Client: The target is an RNA-binding protein from the Terrabacteria group, possibly just one domain of it. Its sequence: MYLNNEPFQRVKAQTKKIELRLYDEKRQLLKENDFIEFTNRTTLEKITVQIIRLHRYTNFEELYKYFDKISIGYDESDTAHYQDMEQYYSMEEQEKYGVIGIEIELICERANT

The starting binder is an antibody Fv, numbered sequentially along each chain: VH: QVQLVQSGAEMKKPGSSVKVSCKASGGTSDDYRNDWVRQAPGQGLEWMGGINSNTGFPKYAEKFQGRLTITADRATNTAYMELSSLRFEDTAIYYCARAESEDGEPGLFDYWGQGTLVTVSS VL: DIVMTQSPLSLPVTPGEPASISCRSNQSRPPYFGADPLNWYLQRPGQSPQVLIYFASLRYPGVPDRFSGSGSGTDFTLKISRVEAEDVGVYYCMQQYKKRFTFGPGTKVDIK

Folding the sequences together gives this model.
Amino acid sequence: MYLNNEPFQRVKAQTKKIELRLYDEKRQLLKENDFIEFTNRTTLEKITVQIIRLHRYTNFEELYKYFDKISIGYDESDTAHYQDMEQYYSMEEQEKYGVIGIEIELICERANT
Amino acid sequence: QVQLVQSGAEMKKPGSSVKVSCKASGGTSDDYRNDWVRQAPGQGLEWMGGINSNTGFPKYAEKFQGRLTITADRATNTAYMELSSLRFEDTAIYYCARAESEDGEPGLFDYWGQGTLVTVSS
Amino acid sequence: DIVMTQSPLSLPVTPGEPASISCRSNQSRPPYFGADPLNWYLQRPGQSPQVLIYFASLRYPGVPDRFSGSGSGTDFTLKISRVEAEDVGVYYCMQQYKKRFTFGPGTKVDIK
């Protein structure tokens, strides 16, 4: 999976703990304890995370009620709006598929393994 | 490598409709967009609309809302645009573009068709 | 309303010299994730457009390293370090907002 540089760095720093996606057919295949390799879209650096829990909601308006803005990938200076997710997923898409918060834990990378 | 081949040039009268096809060959992703961009003679590029092939949800530029329809057929790997109520100012080259995008990210038009000239004249 | 501008609109160049093209948007920086979804395309005479740069600064595979992009927010620049004859054409910036796209007016690069 690809991440833009800012959210990628926030996963590395372990401040972003919840990845936000449409619950489309690809995400419906995800299972707890699966591993995800994120690739930085800008640097091509890779990190591996483990799925801790899957949080399903009808739309991002509902999802935003349950997670603080830092955990879903904002920084302190941002004002979080659930409507920000309409850049990626329209309200019609959210209504059709639902949405998912993928709770992740960073796997510490070993240089020699 | 994705290759996009569009249907041939069209001569149309004002008030009629045109349907342009865009057939893709190759490609490694099931998650992509098919977008349409036109260029009037001597003018710049104008985005018309696009469709997410995975969800089937289209988006249209406001000026084309109501007379543009974009569809995709995953079985034949072909996208279509249909522009109705044609006017003289709709004379243009119509390009299809495809983004091999991942995970709902913003589109990057890395593949383009050869263009289809549509001429609207009486 | 998203408005994209480019400067200059016409850029005559001498082969071997640098070139610089500016792109501006009236839209604020995209929210959430901080990405700048600004792409650059080249349309050579008689050809379809082709991508050069995406996310403001990433060179598309196979694009020569004489092309570079920079900028953020509302101001972006495409640079050609040493113009070659094959670089003639019209350069467009393009911005995305809520799955809608807007092209700039284009900058025609031509050999003097």

Where does it sit?

Consultant: Across the target's helical residues D84 to Y88 and E92 to Y97, reaching a basic patch of R21, K26 and R27. Binder residues are labelled heavy or light, and all others are the target's. Every structure and outcome here is computed, and none is measured.

Client: The first trial is heavy F57L + light Y32E. Heavy F57 rests against E92, E93 and K96. Light Y32 lies among L20, Y74, D84, M85 and Y88, with hydrogen bonds to I72 and Y88. What happens?

Consultant: It scores below the starting design, which remains the incumbent. No reliable pose emerges. A carboxylate near D84 may be unwelcome, but either mutation could be responsible.

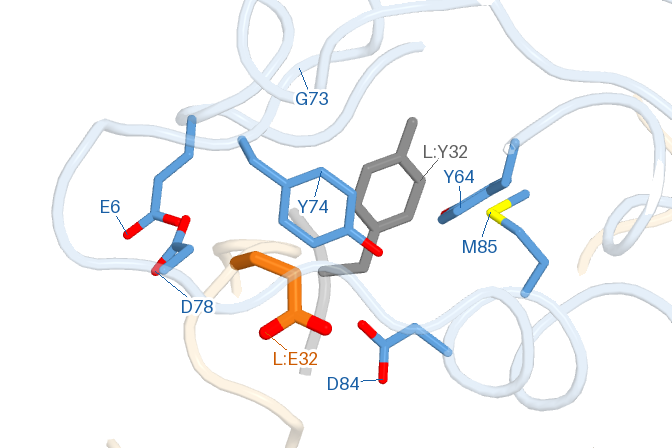
Light Y32E near the target's Y74, D84 and M85, with the old side chain gray, the new one orange and target residues blue. The close-ups each come from a single predicted structure, whose polar contacts are dashed; only those that persist from model to model count as bonds in the text.

Client: What about light K99Q? That CDR-L3 lysine forms a salt bridge with E93, leans on Y88 and hydrogen bonds to its backbone.

Consultant: This scores above the start and becomes the incumbent. The glutamine only grazes E86 to S90 and E93, but the pose shifts: heavy N52 hydrogen bonds to E93, and light F33 moves from P7 to Y74. The benefit may lie in that rearrangement, since the glutamine's own contacts don't explain it.

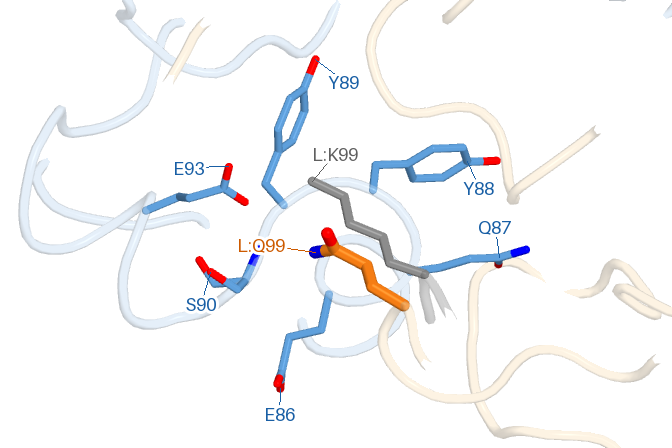
Light K99Q beside the target's Y88, Y89 and E93.

Client: Next is heavy G104S + light G34R + light Y54F. Heavy G104 brushes Y88, light G34 has no stable partner, and framework residue light Y54 skims T42.

Consultant: The variant scores below the incumbent and is dropped. Heavy S104 meets Y89, while light F54 stays peripheral. Light R34 forms salt bridges with D75 and D78 but sits close to the positive R10. That repulsion, or heavy N52 losing E93 as the pose shifts, might outweigh the gains.

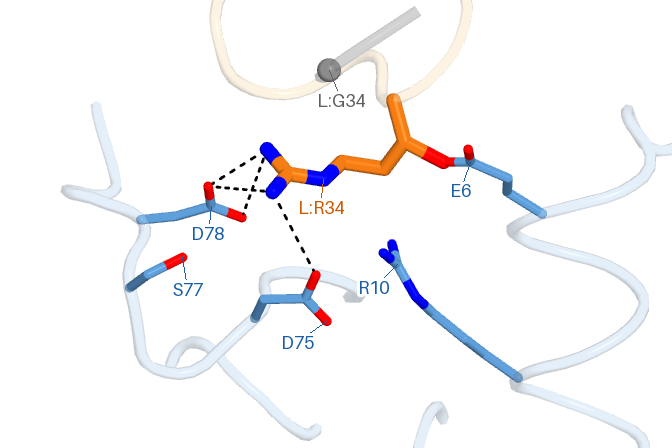
Light G34R near the target's R10, D75 and D78, with the old binder overlaid on the new pose.

Client: And heavy F57V + heavy E105N? The phenylalanine covers E92, E93 and K96, and the CDR-H3 glutamate now only skirts N4, R41 and Y88.

Consultant: They score level with the incumbent, so neither is kept. Heavy V57 touches only E93, and heavy N105 settles against Y88. New hydrogen bonds, from heavy T55 to K96 and light Q99 to E93, may offset the missing ring.

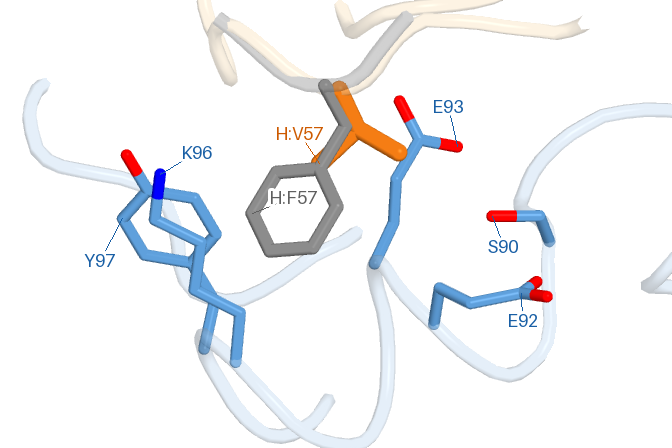
Heavy F57V facing the target's E92, E93 and K96.

Client: Suppose it is heavy D31Y + heavy E105N. Heavy D31, in CDR-H1, has salt bridges to K26 and R27.

Consultant: The score is about the same, and the incumbent stays. The tyrosine lies against K26, and the asparagine remains marginal. Heavy E102 picks up a salt bridge to K26, perhaps replacing the aspartate's.

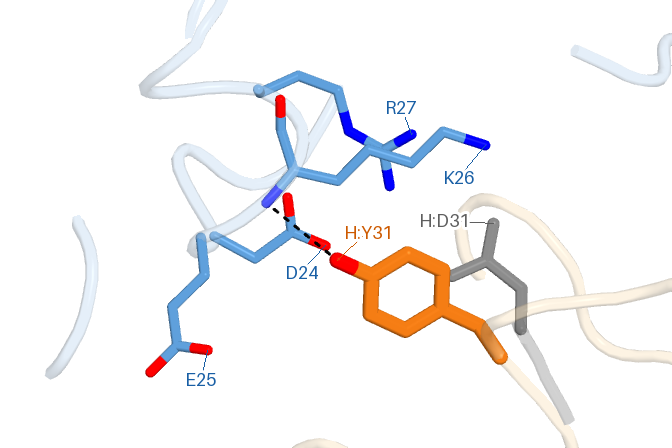
Heavy D31Y beside the target's K26 and R27.

Client: How does heavy P106N + light Y54Q fare? The proline sits against Q87 and Y88, while the tyrosine hardly reaches T42.

Consultant: It ties with the incumbent and is set aside. The pose shifts, and neither new residue holds a contact, which suggests that both original side chains are dispensable here.

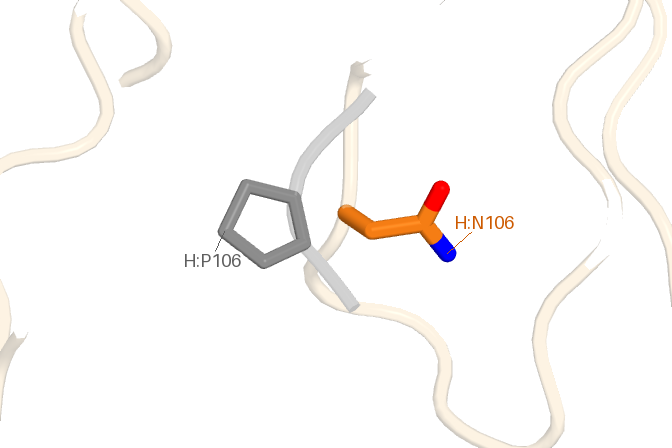
Heavy P106N, with the old binder overlaid on the new pose and no target residue near enough to draw.

Client: Then heavy F57K + light Y32S + light K98H? Heavy F57 covers E92, E93 and K96, light Y32 now rests on D84 and Q87, and light K98 pairs with E86.

Consultant: That scores far below the incumbent and is discarded. The model finds no dependable pose. Two rings and a salt bridge go at once, so the blame can't be assigned.

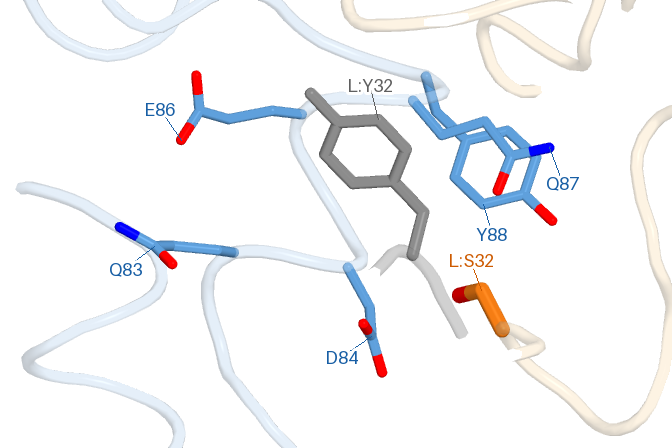
Light Y32S near the target's D84 and Q87, with the variant overlaid on the earlier pose.

Client: What does heavy D31Y do alone, in place of the aspartate pairing with K26 and R27?

Consultant: It scores on a par with the incumbent, which stands. The tyrosine lies along K26 and hydrogen bonds to its backbone, while heavy E102 again supplies a salt bridge. The basic patch seems able to change partners.

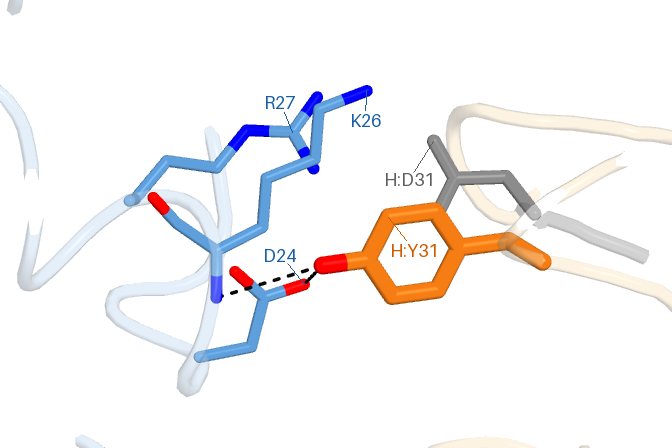
Heavy D31Y near the target's D24, K26 and R27.

Client: And heavy F57V alone, replacing the ring over E92, E93 and K96?

Consultant: Another tie, so the phenylalanine stays. Valine keeps only E93, and the shifted pose brings the same hydrogen bonds to K96 and E93 as before. The ring appears optional, which turns suspicion for the lost poses toward the light-chain mutations, although leucine and lysine are untested here alone.

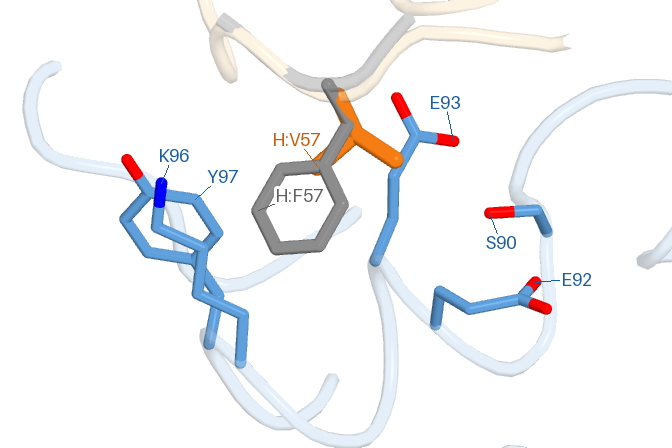
Heavy F57V opposite the target's E92, E93 and K96.

Client: Consider heavy P106S + light Y32D + light F55Y. Heavy P106 touches Q87 and Y88, light Y32 touches D84 and Q87, and light F55 grazes N4.

Consultant: It scores below the incumbent and is dropped, with no trustworthy pose. Every variant so far with a small polar or acidic residue at light 32 loses its pose. That position probably needs a hydrophobic surface, though other mutations always accompany it.

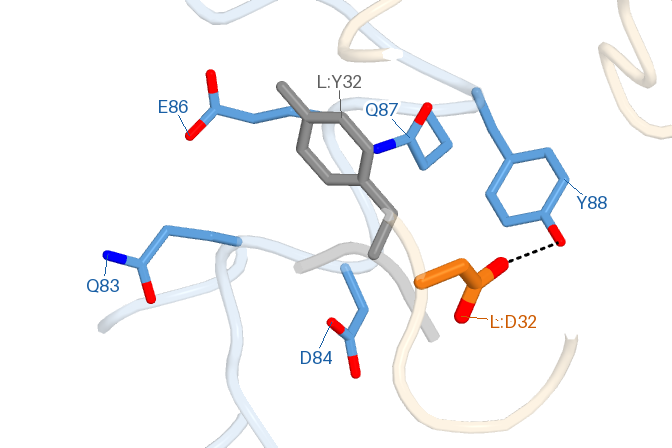
Light Y32D near the target's D84 and Q87.

Client: What of heavy T55I + light G34Y? The CDR-H2 threonine hydrogen bonds to E93 and rests on it and Y97, while the glycine has no regular contact.

Consultant: The pair scores even with the incumbent and isn't retained. Heavy I55 nestles against L22, E93 and Y97, and light Y34 meets E6 and hydrogen bonds to R10. As the pose shifts, heavy T55 and heavy N52 no longer supply hydrogen bonds to E93, which may cancel the added packing.

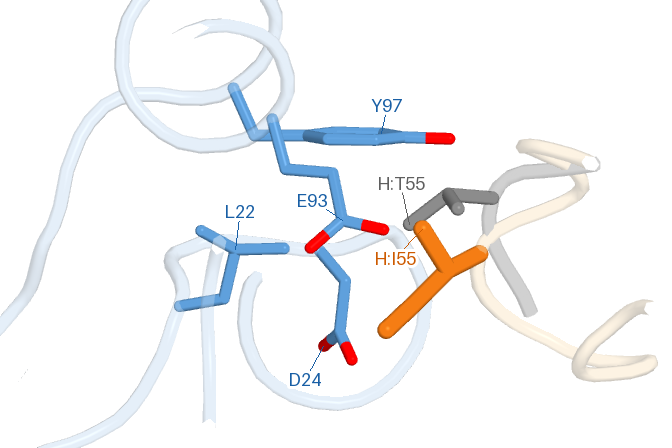
Heavy T55I among the target's L22, E93 and Y97.

Client: How about light P31R + light Y32F, in CDR-L1? The proline just reaches D84, and the tyrosine lies on D84 and Q87.

Consultant: The score is essentially unchanged, and so is the incumbent. The arginine still only brushes D84, while the phenylalanine keeps the tyrosine's partners and adds Y88. The hydroxyl looks unnecessary.

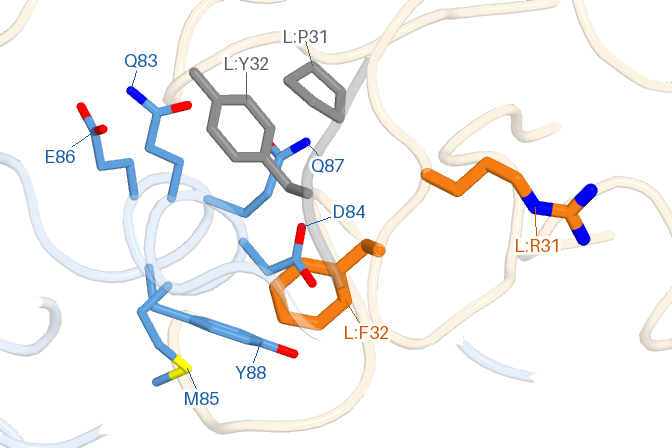
Light P31R + light Y32F near the target's D84, Q87 and Y88.

Client: Take heavy D103N + heavy E105R + light F55W. Heavy D103 has a salt bridge to R21, heavy E105 skirts N4, R41 and Y88, and light F55 grazes N4.

Consultant: These score level too, and none is adopted. Heavy N103 gives up the salt bridge. Heavy R105 hydrogen bonds to N4 but approaches the like-charged R41, and light W55 presses on N4. Gains and losses plausibly balance.

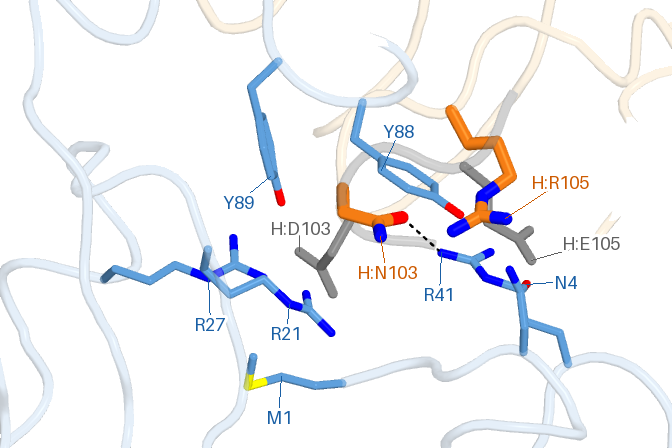
Heavy D103N + heavy E105R near the target's N4, R21 and R41.

Client: What if heavy E105K alone reverses the charge of that loosely engaged glutamate?

Consultant: It matches the incumbent without displacing it. The lysine finds a salt bridge with E19 and leans on Y88, yet brings no net gain, perhaps because exposed ion pairs compete with water.

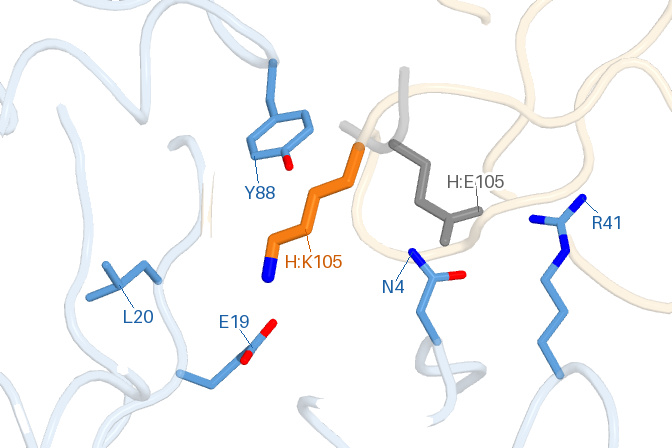
Heavy E105K near the target's E19, R41 and Y88.

Client: And heavy E105G + light F33L? The glutamate is peripheral, while the phenylalanine contacts Y74, D84 and Y88.

Consultant: They score about the same as the incumbent and are left behind. The glycine skims Y88, and the leucine moves to P7 and G73. Light Y32 takes over Y74, possibly compensating. Heavy 105 seems indifferent to side chain.

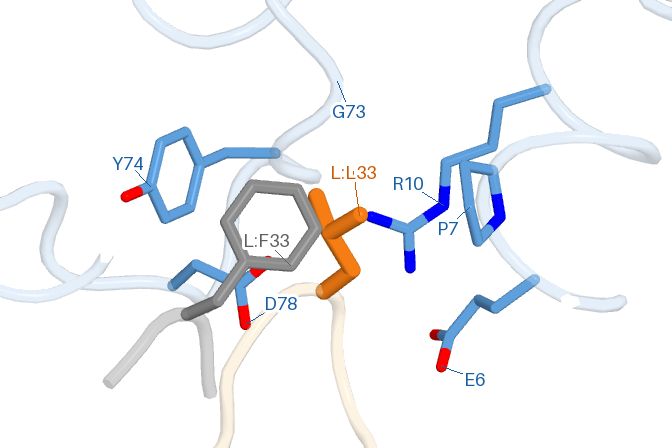
Light F33L near the target's P7, G73 and Y74, with the old binder overlaid on the new pose.

Client: Now heavy N52R + heavy E105N + light A35D. Heavy N52 hydrogen bonds to E93, heavy E105 skirts N4, R41 and Y88, and light A35 has no lasting contact.

Consultant: This trial scores above the incumbent and replaces it, carrying all three mutations forward. In a shifted pose, heavy R52 hovers near D24, Y88, Y89 and E93, heavy N105 near R41 and Y88, and light D35 near N5 and T42. Such faint contacts don't explain the gain, though an arginine may suit its acidic neighbours.

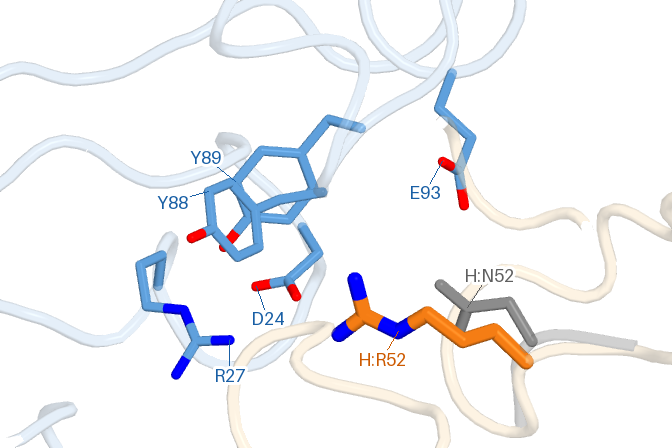
Heavy N52R near the target's D24, Y88 and E93.

Client: What about light Y32I + light P37Y? The tyrosine now lies against Y74, D84 and M85, and the proline scarcely meets Q87.

Consultant: It scores far above the incumbent and takes its place. Light I32 keeps only D84, but light Y37 rests on Q87 and Y88 and hydrogen bonds to N4 and Y88. Light Q99 also gains a hydrogen bond to the Y88 backbone. The new tyrosine is a plausible anchor, with isoleucine keeping light 32 hydrophobic, but neither mutation is tested alone.

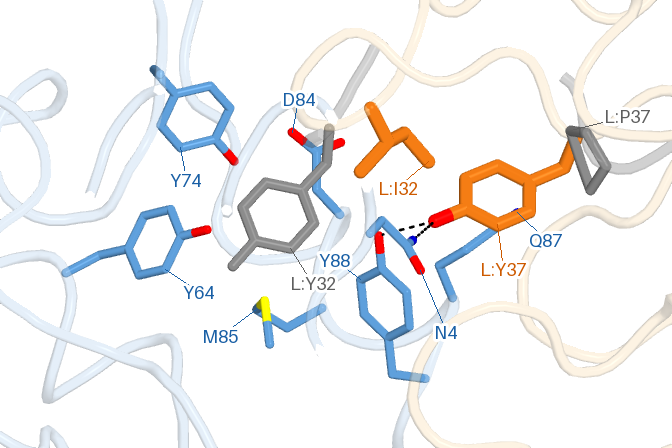
Light Y32I + light P37Y near the target's N4, D84, Q87 and Y88.

Client: Which design is best overall?

Consultant: That one, combining heavy N52R + heavy E105N + light Y32I + light A35D + light P37Y + light K99Q. It scores far above the start, with a confidently predicted interface. Its sequence: VH: QVQLVQSGAEMKKPGSSVKVSCKASGGTSDDYRNDWVRQAPGQGLEWMGGIRSNTGFPKYAEKFQGRLTITADRATNTAYMELSSLRFEDTAIYYCARAESEDGNPGLFDYWGQGTLVTVSS VL: DIVMTQSPLSLPVTPGEPASISCRSNQSRPPIFGDDYLNWYLQRPGQSPQVLIYFASLRYPGVPDRFSGSGSGTDFTLKISRVEAEDVGVYYCMQQYKQRFTFGPGTKVDIK

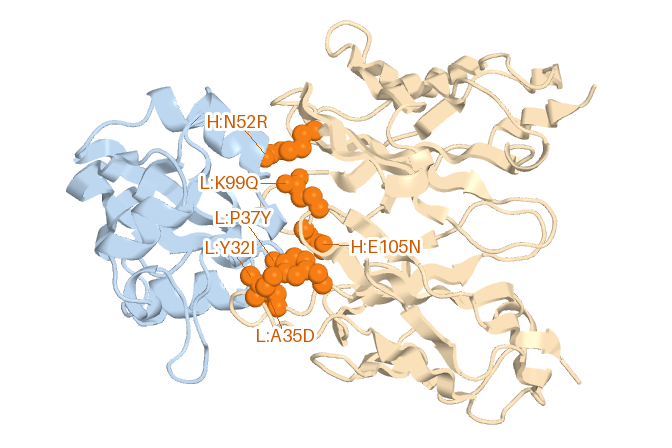
The final complex, with the target pale blue, the binder pale orange and side chains that differ from the start as orange spheres.

Client: So what does this target want from a binder?

Consultant: The predictions favor an interface centred on Q87 and Y88, with a tyrosine at light 37 offering both a ring and a hydroxyl, and a glutamine at light 99 reaching the Y88 backbone. Beside them, they favor hydrophobic side chains at light 32 and 33, against D84, M85 and Y88.

Complementary charges surround that centre in the final model: heavy R52 pairs with E93, light K98 with E86, heavy D103 with R21 and R27, and heavy D31 with K26. Light D35 hydrogen bonds to N4. Heavy 31 also accepts tyrosine, heavy 57 accepts valine, and heavy 105 tolerates every replacement tried.

The predictions argue against small polar or acidic residues at light 32 and, more tentatively, an arginine at light 34 near R10, though both warnings come from combined mutations. An extra salt bridge at the rim does not by itself promise stronger predicted binding.